# Changing a nanobody against an archaeal KTSC domain protein

The target was a KTSC domain-containing protein from an archaeon.

Target sequence: MAKVKMVSVESSNIEAVGYDEQKEELFIEFKNKGENTTYKYRGVPSKKYDSMVKADSVGRFFHKHIRGLYTFKKLRNE

Starting nanobody, numbered sequentially along the chain: QVQLVESGGGSVQAGGSLRLSCAASGSTLSTYLNGWFRQAPGKEREGVAALYPSEGLTYYADSVKGRFTVSLDNAKNTVYLQMNSLKPEDTALYYCAADKDGYGPFEDEDWYDYWGQGTQVTVSA

Computed backbone of the complex, before any changes:
């Protein structure tokens, strides 16, 4: 259970995003064929999160500005 | 049905270079996220590099940045991994993989639907 409020976004591949300002952690819940999977990205500045939620395509923003640039942990579903 | 076949593995001395190939049939790789993974003996398989041609994006693990380069030859439907300045730590079984959707982290093997059988790379000190 994430401590962060997840905000739904309109995306073909992302269900929701969330942000912990104190820890600078970005949460991304991806749509998957079976079960959605959430990843916690570390060291993400709040400005980056703000840009992501305002982007025309949240998925493309992920591809260009998040993927491969920040370490992450895959969160397990119960 | 997509099939992937790796080639180009072998033995080299530290500091040497190798180019791995991943030839695909049954689909065009230009629309997939094309990943390279490796597994050293006794270790978990790890993501090394990826190419997302539809957006022109490449990704690299920190351990290989500046040494490895991923590319695609559309005419041959083949993805390459050029490995330079090889170190003994690069010794592993190398796999190519393809993810039709290309949406998740490039390092997470669970996203990739299609896999090759692997090609061995051995780097001597």

All structures and rankings here were computed predictions of the interface, untested by experiment.

Round 1. Y52L, in the nanobody's CDR2 loop, ranked about the same as the starting design. Tyr52 had rested against His63 on a target helix, and the smaller leucine did likewise, while the binder's Tyr103 gained a backbone hydrogen bond to target Arg67. The aromatic ring appeared dispensable, but the change was not kept.

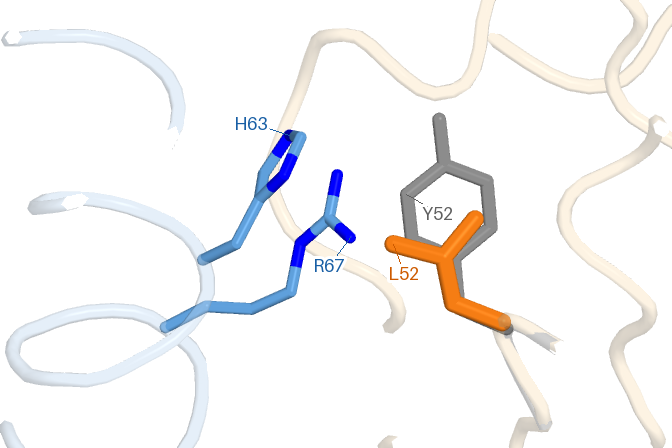
Y52L, with the old side chain in gray, the new one in orange, and target His63 and Arg67 in blue. Each close-up shows one of several predicted models, with close polar atoms joined by dashes; the discussion ignores those that don't recur across predictions.

Round 2. G102N, in CDR3, ranked far worse. The backbone of Gly102 had hydrogen-bonded to target His63 and Arg67, but with asparagine there the nanobody could not be placed reliably. The loop, as it then stood, may have had trouble accommodating a side chain.

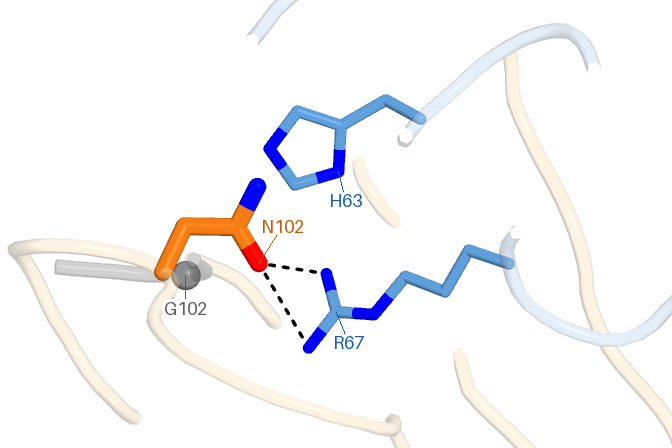
G102N beside target His63 and Arg67.

Round 3. With Y103K, one step along CDR3, the design ranked better. Lysine lay against the target's loop residue Asn13 just as tyrosine had, so the contacts did not explain the gain. A slimmer, more flexible side chain may have fitted more easily than a ring. This became the best design so far.

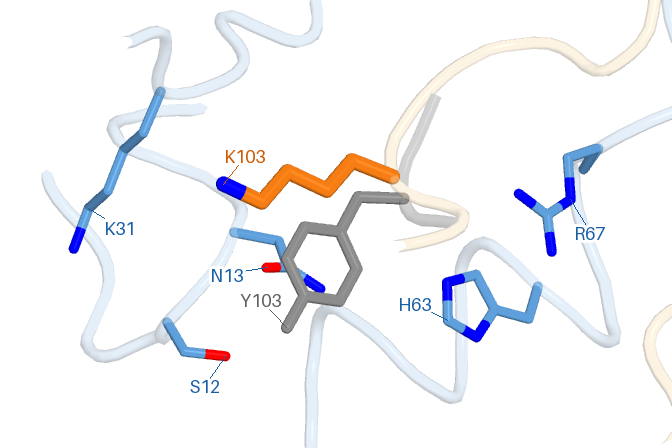
Y103K with target Ser12, Asn13, Lys31, His63 and Arg67.

Round 4. The CDR1 change L33F ranked far worse than the best design so far. Phenylalanine kept leucine's contact with target Arg67, and the binder's Trp111 picked up target Thr37. In CDR2, however, Glu55 lost its hold on target His63, and Tyr59 lost its hydrogen bond to Arg67. The larger ring probably disturbed its neighbors.

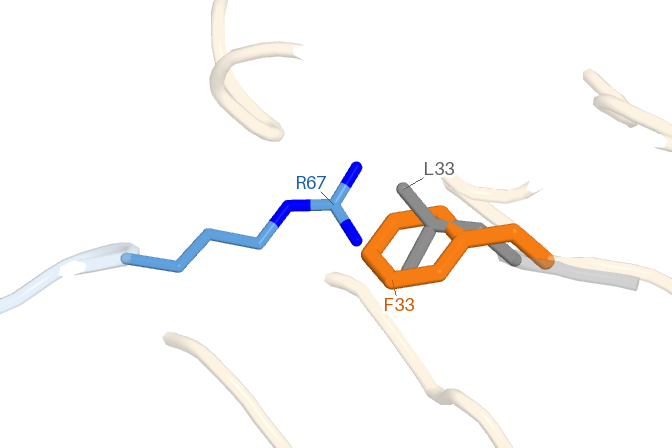
L33F next to target Arg67.

Round 5. G102N was tried again, now alongside Lys103, and ranked better. Asn102 preserved the backbone hydrogen bonds to target His63 and Arg67, added side-chain bonds to both, and nestled against His63. Elsewhere in the binder, Glu55 moved from target His63 to Arg60, Asp101 gained a backbone bond to target Asn13, and Trp111 reached target Thr37. Only position 103 differed from round 2, suggesting that replacing the tyrosine let the loop make use of asparagine's amide. The change was carried forward with Y103K.

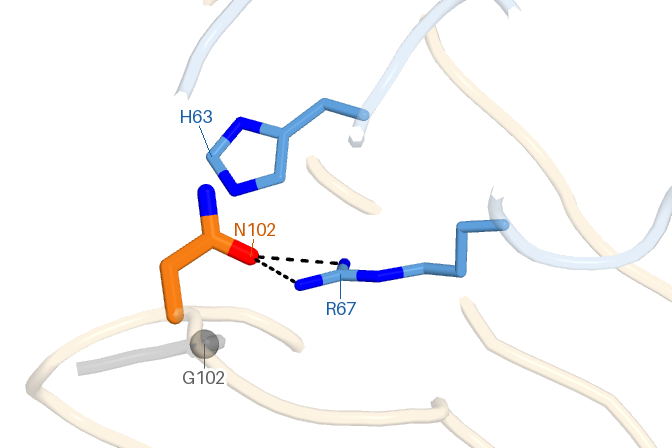
G102N in the Lys103 design, with target His63 and Arg67.

Round 6. F106L, in CDR3, left the design ranking far worse. Phe106 had lain against target Arg67 and Gly68, and the leucine variant had no dependable predicted position on the target. A flat ring can cover an arginine side chain and the exposed backbone of a glycine, which a branched leucine may have been unable to do.

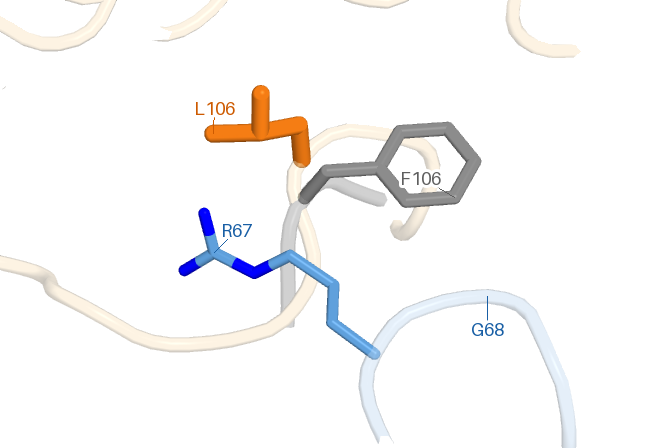
F106L beside target Arg67 and Gly68.

Round 7. N102Y ranked far worse. Where Asn102 had hydrogen-bonded to target His63 and Arg67 through both backbone and side chain, tyrosine gave no convincing complex. Its ring was plausibly too large for a site that had accepted a compact amide.

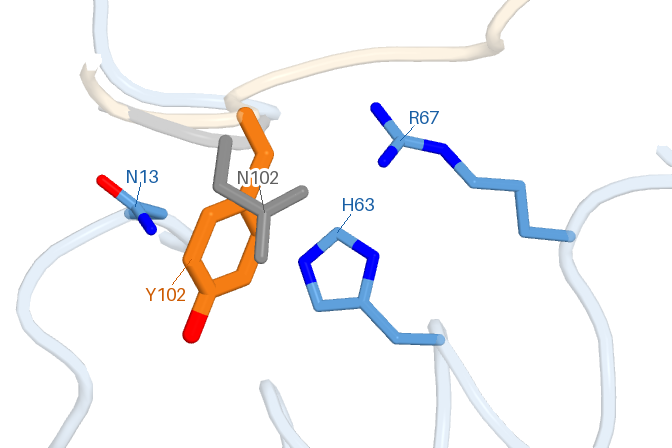
N102Y with target Asn13, His63 and Arg67.

Round 8. The design carrying W111Y, late in CDR3, ranked far worse. Trp111 had spread across target Phe30, Asn32, Thr37 and Tyr39 and hydrogen-bonded to Tyr39. With tyrosine, the placement of the nanobody became uncertain. Although tyrosine is also aromatic and can donate a hydrogen bond, its smaller ring and differently positioned donor probably matched this patch poorly.

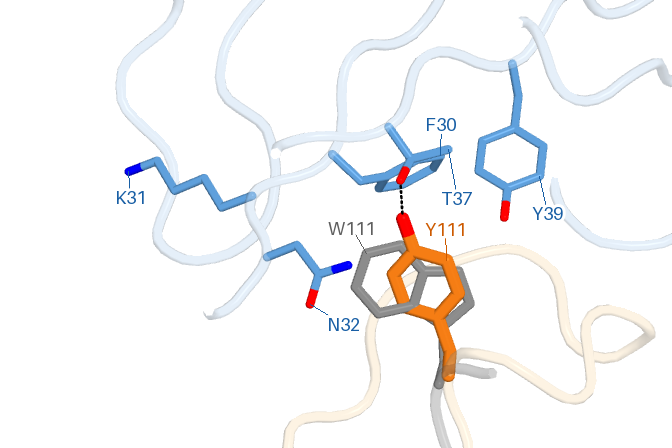
W111Y among target Phe30, Lys31, Asn32, Thr37 and Tyr39.

Round 9. K103T ranked roughly level with the best design so far. By then Lys103 both touched target Asn13 and hydrogen-bonded to the backbone of target Lys31. Threonine kept Asn13 and traded that bond for contact with target Phe30. The binder also lost Leu33's contact with Arg67, Asn102's side-chain bond to His63 and Trp111's contact with Thr37. A positive charge therefore seemed unnecessary at position 103, though lysine stayed.

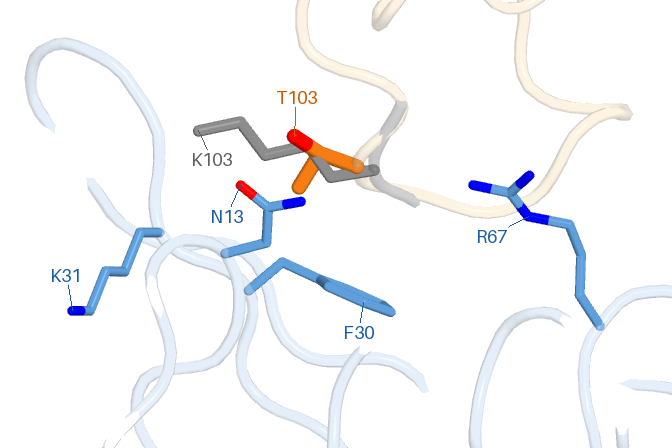
K103T with target Asn13, Phe30, Lys31 and Arg67.

Round 10. After D108T, in CDR3, the design ranked far worse. Asp108 had made a hydrogen bond to Tyr39 and a salt bridge to Lys74, both on target strands, and no reliable complex emerged without it. Threonine can hydrogen-bond but carries no charge, so losing the salt bridge was a likely cause.

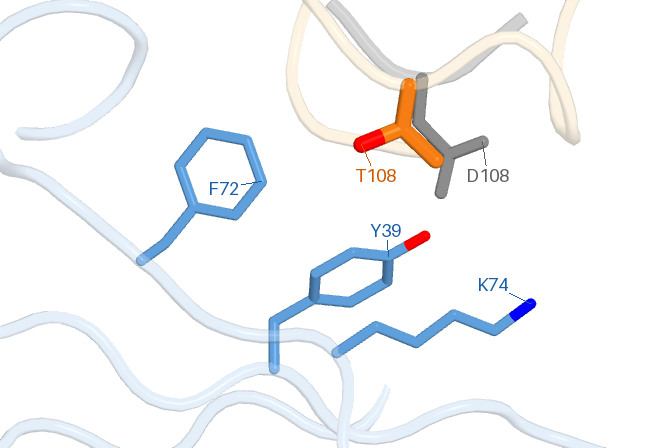
D108T near target Tyr39, Phe72 and Lys74.

Round 11. D101L, earlier in CDR3, ranked far worse. Asp101 had bonded to target Asn13 through its backbone, whereas leucine only grazed that residue. The binder's Leu33 and Asn102 also stopped packing against target Arg67 and His63, respectively. Because the lost bond came from the backbone, aspartate may have mattered by supporting the loop's shape.

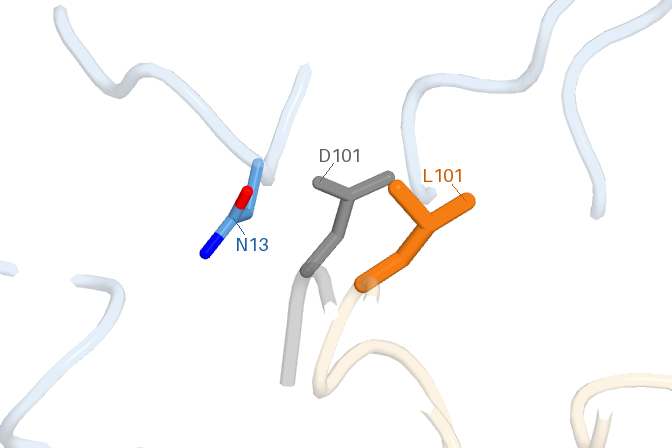
D101L beside target Asn13.

Round 12. P105Y, in the middle of CDR3, ranked far worse. Pro105 had sat against the rings of target Tyr39 and Phe72, and the tyrosine variant could not be positioned with confidence. Proline both stiffens a loop and fits well against aromatic faces, and the much bulkier tyrosine probably gave up both advantages.

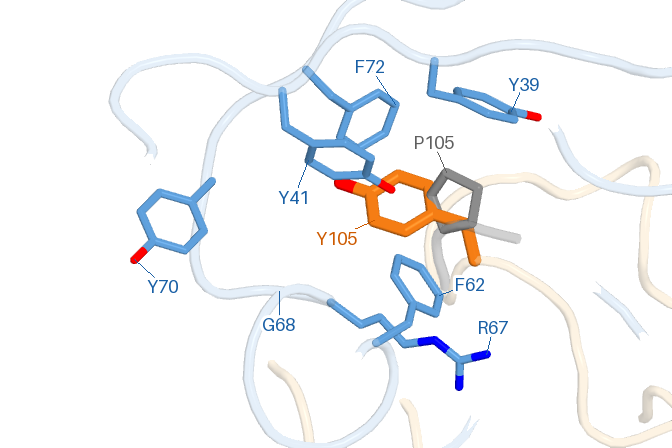
P105Y laid onto the earlier design's pose, with target residues including Tyr39, Tyr41, Phe62 and Phe72.

Round 13. With G104R, the neighboring CDR3 position, the design ranked far worse. Gly104 had approached target Arg67 closely enough for a backbone hydrogen bond, but arginine left the arrangement of the complex unresolved. Crowding, repulsion from Arg67 or the loss of glycine's backbone freedom could each have contributed.

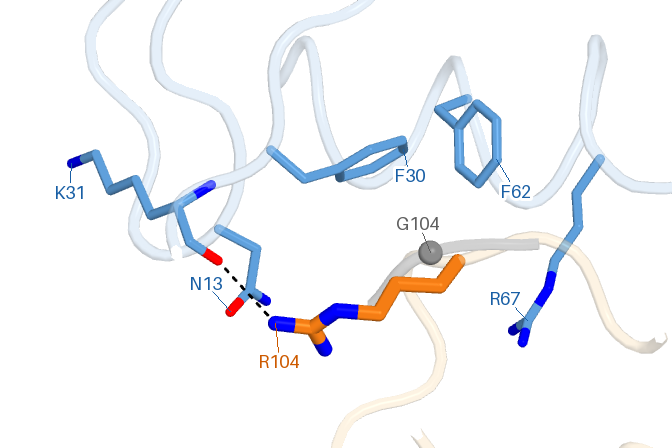
G104R with target Asn13, Phe30, Lys31, Phe62 and Arg67.

Round 14. The charge reversal D110R, in CDR3, ranked far worse. Asp110 had formed a salt bridge with target Lys74. Arginine found new hydrogen bonds to target Thr37 and the backbone of target Glu35, but it put a positive charge beside Lys74, and the binder's Leu33 and Asn102 lost packing contacts. The new bonds apparently could not make up for turning attraction into repulsion.

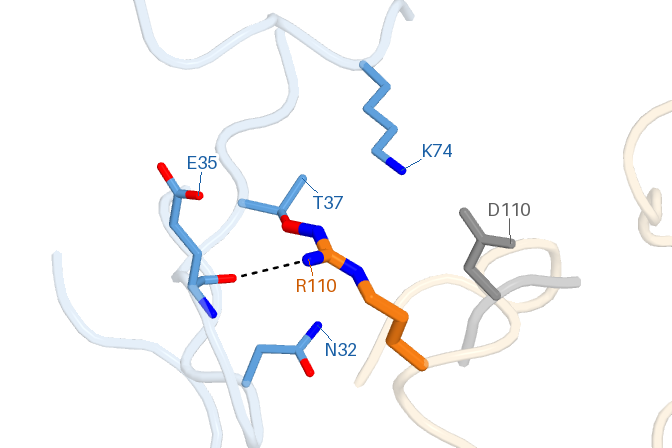
D110R among target Asn32, Glu35, Thr37 and Lys74.

Round 15. W111F ranked far worse. Phenylalanine still touched target Phe30, Asn32 and Tyr39, but it missed Thr37 and could not hydrogen-bond to Tyr39. The binder's Lys103 also lost its bond to the backbone of target Lys31. Together with round 8, this suggested that the site depended on tryptophan's broad ring system and the placement of its NH group.

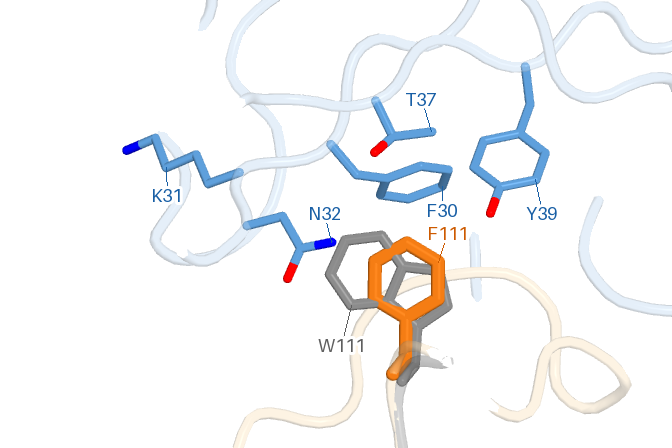
W111F with target Phe30, Lys31, Asn32, Thr37 and Tyr39.

Round 16. T31D, in CDR1, left the ranking essentially unchanged. Neither threonine nor aspartate made lasting contact with the target, which probably explained the tolerance for a new charge. The only loss was the contact between binder Trp111 and target Thr37, and the change was not adopted.

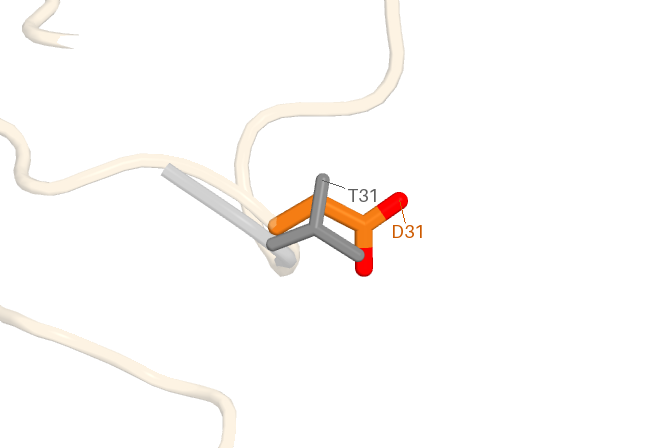
T31D on the binder, with no target residue close enough to be drawn.

Round 17. The N102L variant ranked far worse. Leucine retained the backbone bonds to target His63 and Arg67 and still leaned on His63, but asparagine's side-chain bonds were gone. The binder's Lys103 gained packing against target Lys31, while Leu33 parted from Arg67. Since leucine and asparagine are similar in size, the result pointed to the polar amide as the useful feature.

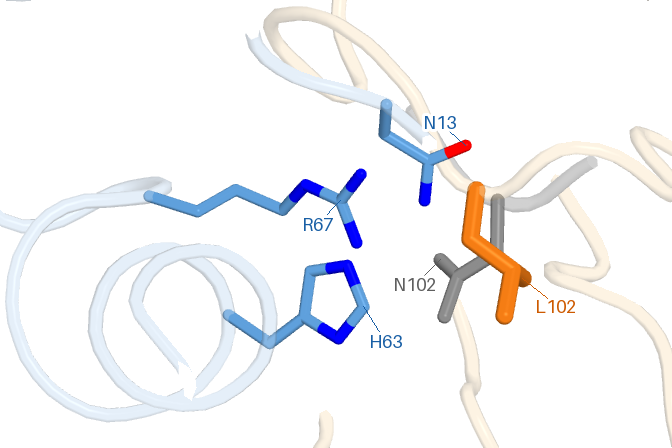
N102L beside target Asn13, His63 and Arg67.

Round 18. L57S, in CDR2, ranked far worse. Leu57 had covered His63 and Lys64 on the target helix, whereas serine made no consistent contact. The binder's Leu33 and Trp111 also lost touch with target Arg67 and Thr37, respectively. A short polar side chain seemed unable to replace leucine's nonpolar surface.

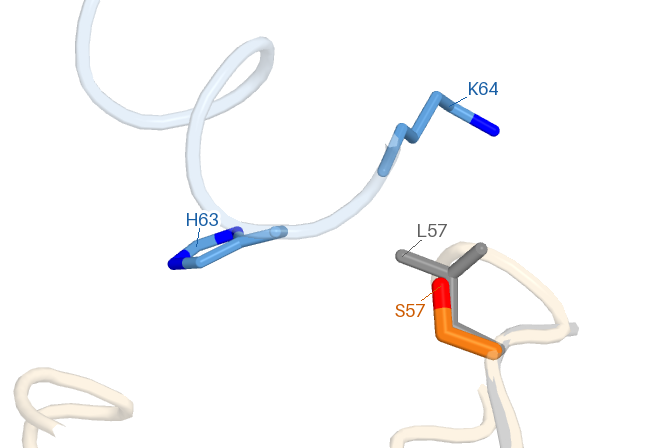
L57S next to target His63 and Lys64.

Round 19. Y52L, repeated with Asn102 and Lys103 in place, ranked better. In this design Tyr52 had only brushed target His63, and leucine restored a close fit. The binder's Glu55 regained its packing and hydrogen bond with His63, while Asn102 exchanged its backbone bond to His63 for one to target Asn13. The CDR3 changes had apparently altered what fitted best here since round 1, and this time the leucine was kept.

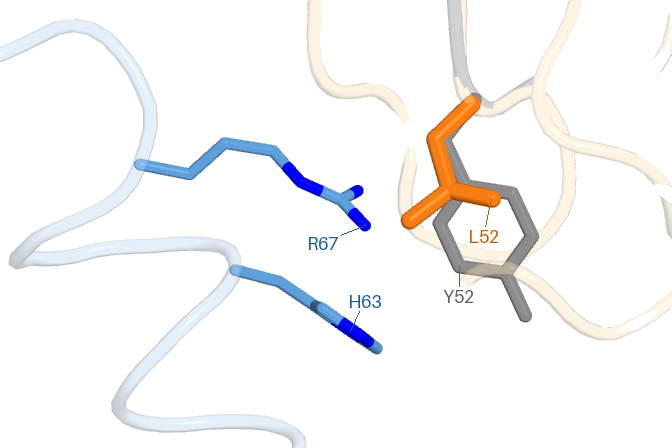
Y52L in the Asn102 and Lys103 design, with target His63 and Arg67.

The best design overall combined Y52L, G102N and Y103K. It ranked far better than the starting nanobody and had a confidently predicted interface.

Final sequence: QVQLVESGGGSVQAGGSLRLSCAASGSTLSTYLNGWFRQAPGKEREGVAALLPSEGLTYYADSVKGRFTVSLDNAKNTVYLQMNSLKPEDTALYYCAADKDNKGPFEDEDWYDYWGQGTQVTVSA

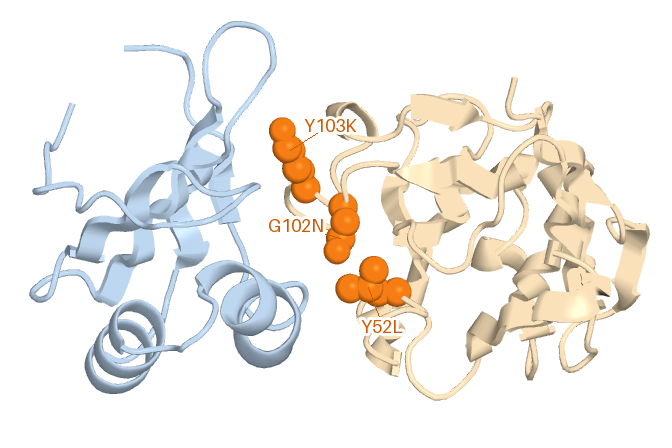
The final complex, with the target in pale blue, the binder in pale orange, and the Y52L, G102N and Y103K side chains as orange spheres.

The predictions favored a binder that held two neighboring parts of this target. Around target His63 and Arg67, they favored leucines at binder positions 33, 52 and 57, a hydrogen-bonding asparagine at 102, glycine at 104 and an aromatic ring at 106, with Glu55 and Tyr59 adding hydrogen bonds. On the target's strands, they favored the binder's Pro105 against Tyr39 and Phe72, its Trp111 across Phe30 and Tyr39, and its acidic Asp108 and Asp110 beside Lys74. Near target Asn13, aspartate was preferred to leucine at binder position 101, while 103 accepted either lysine or threonine.

The predictions disfavored large side chains at binder positions 33, 102, 104 and 105, smaller replacements at 57, 106 and 111, a nonpolar stand-in for Asn102, and the loss of either negative charge facing target Lys74. They also favored particular combinations: Asn102 helped only once Tyr103 had been replaced, and Leu52 helped in the design that carried both of those changes.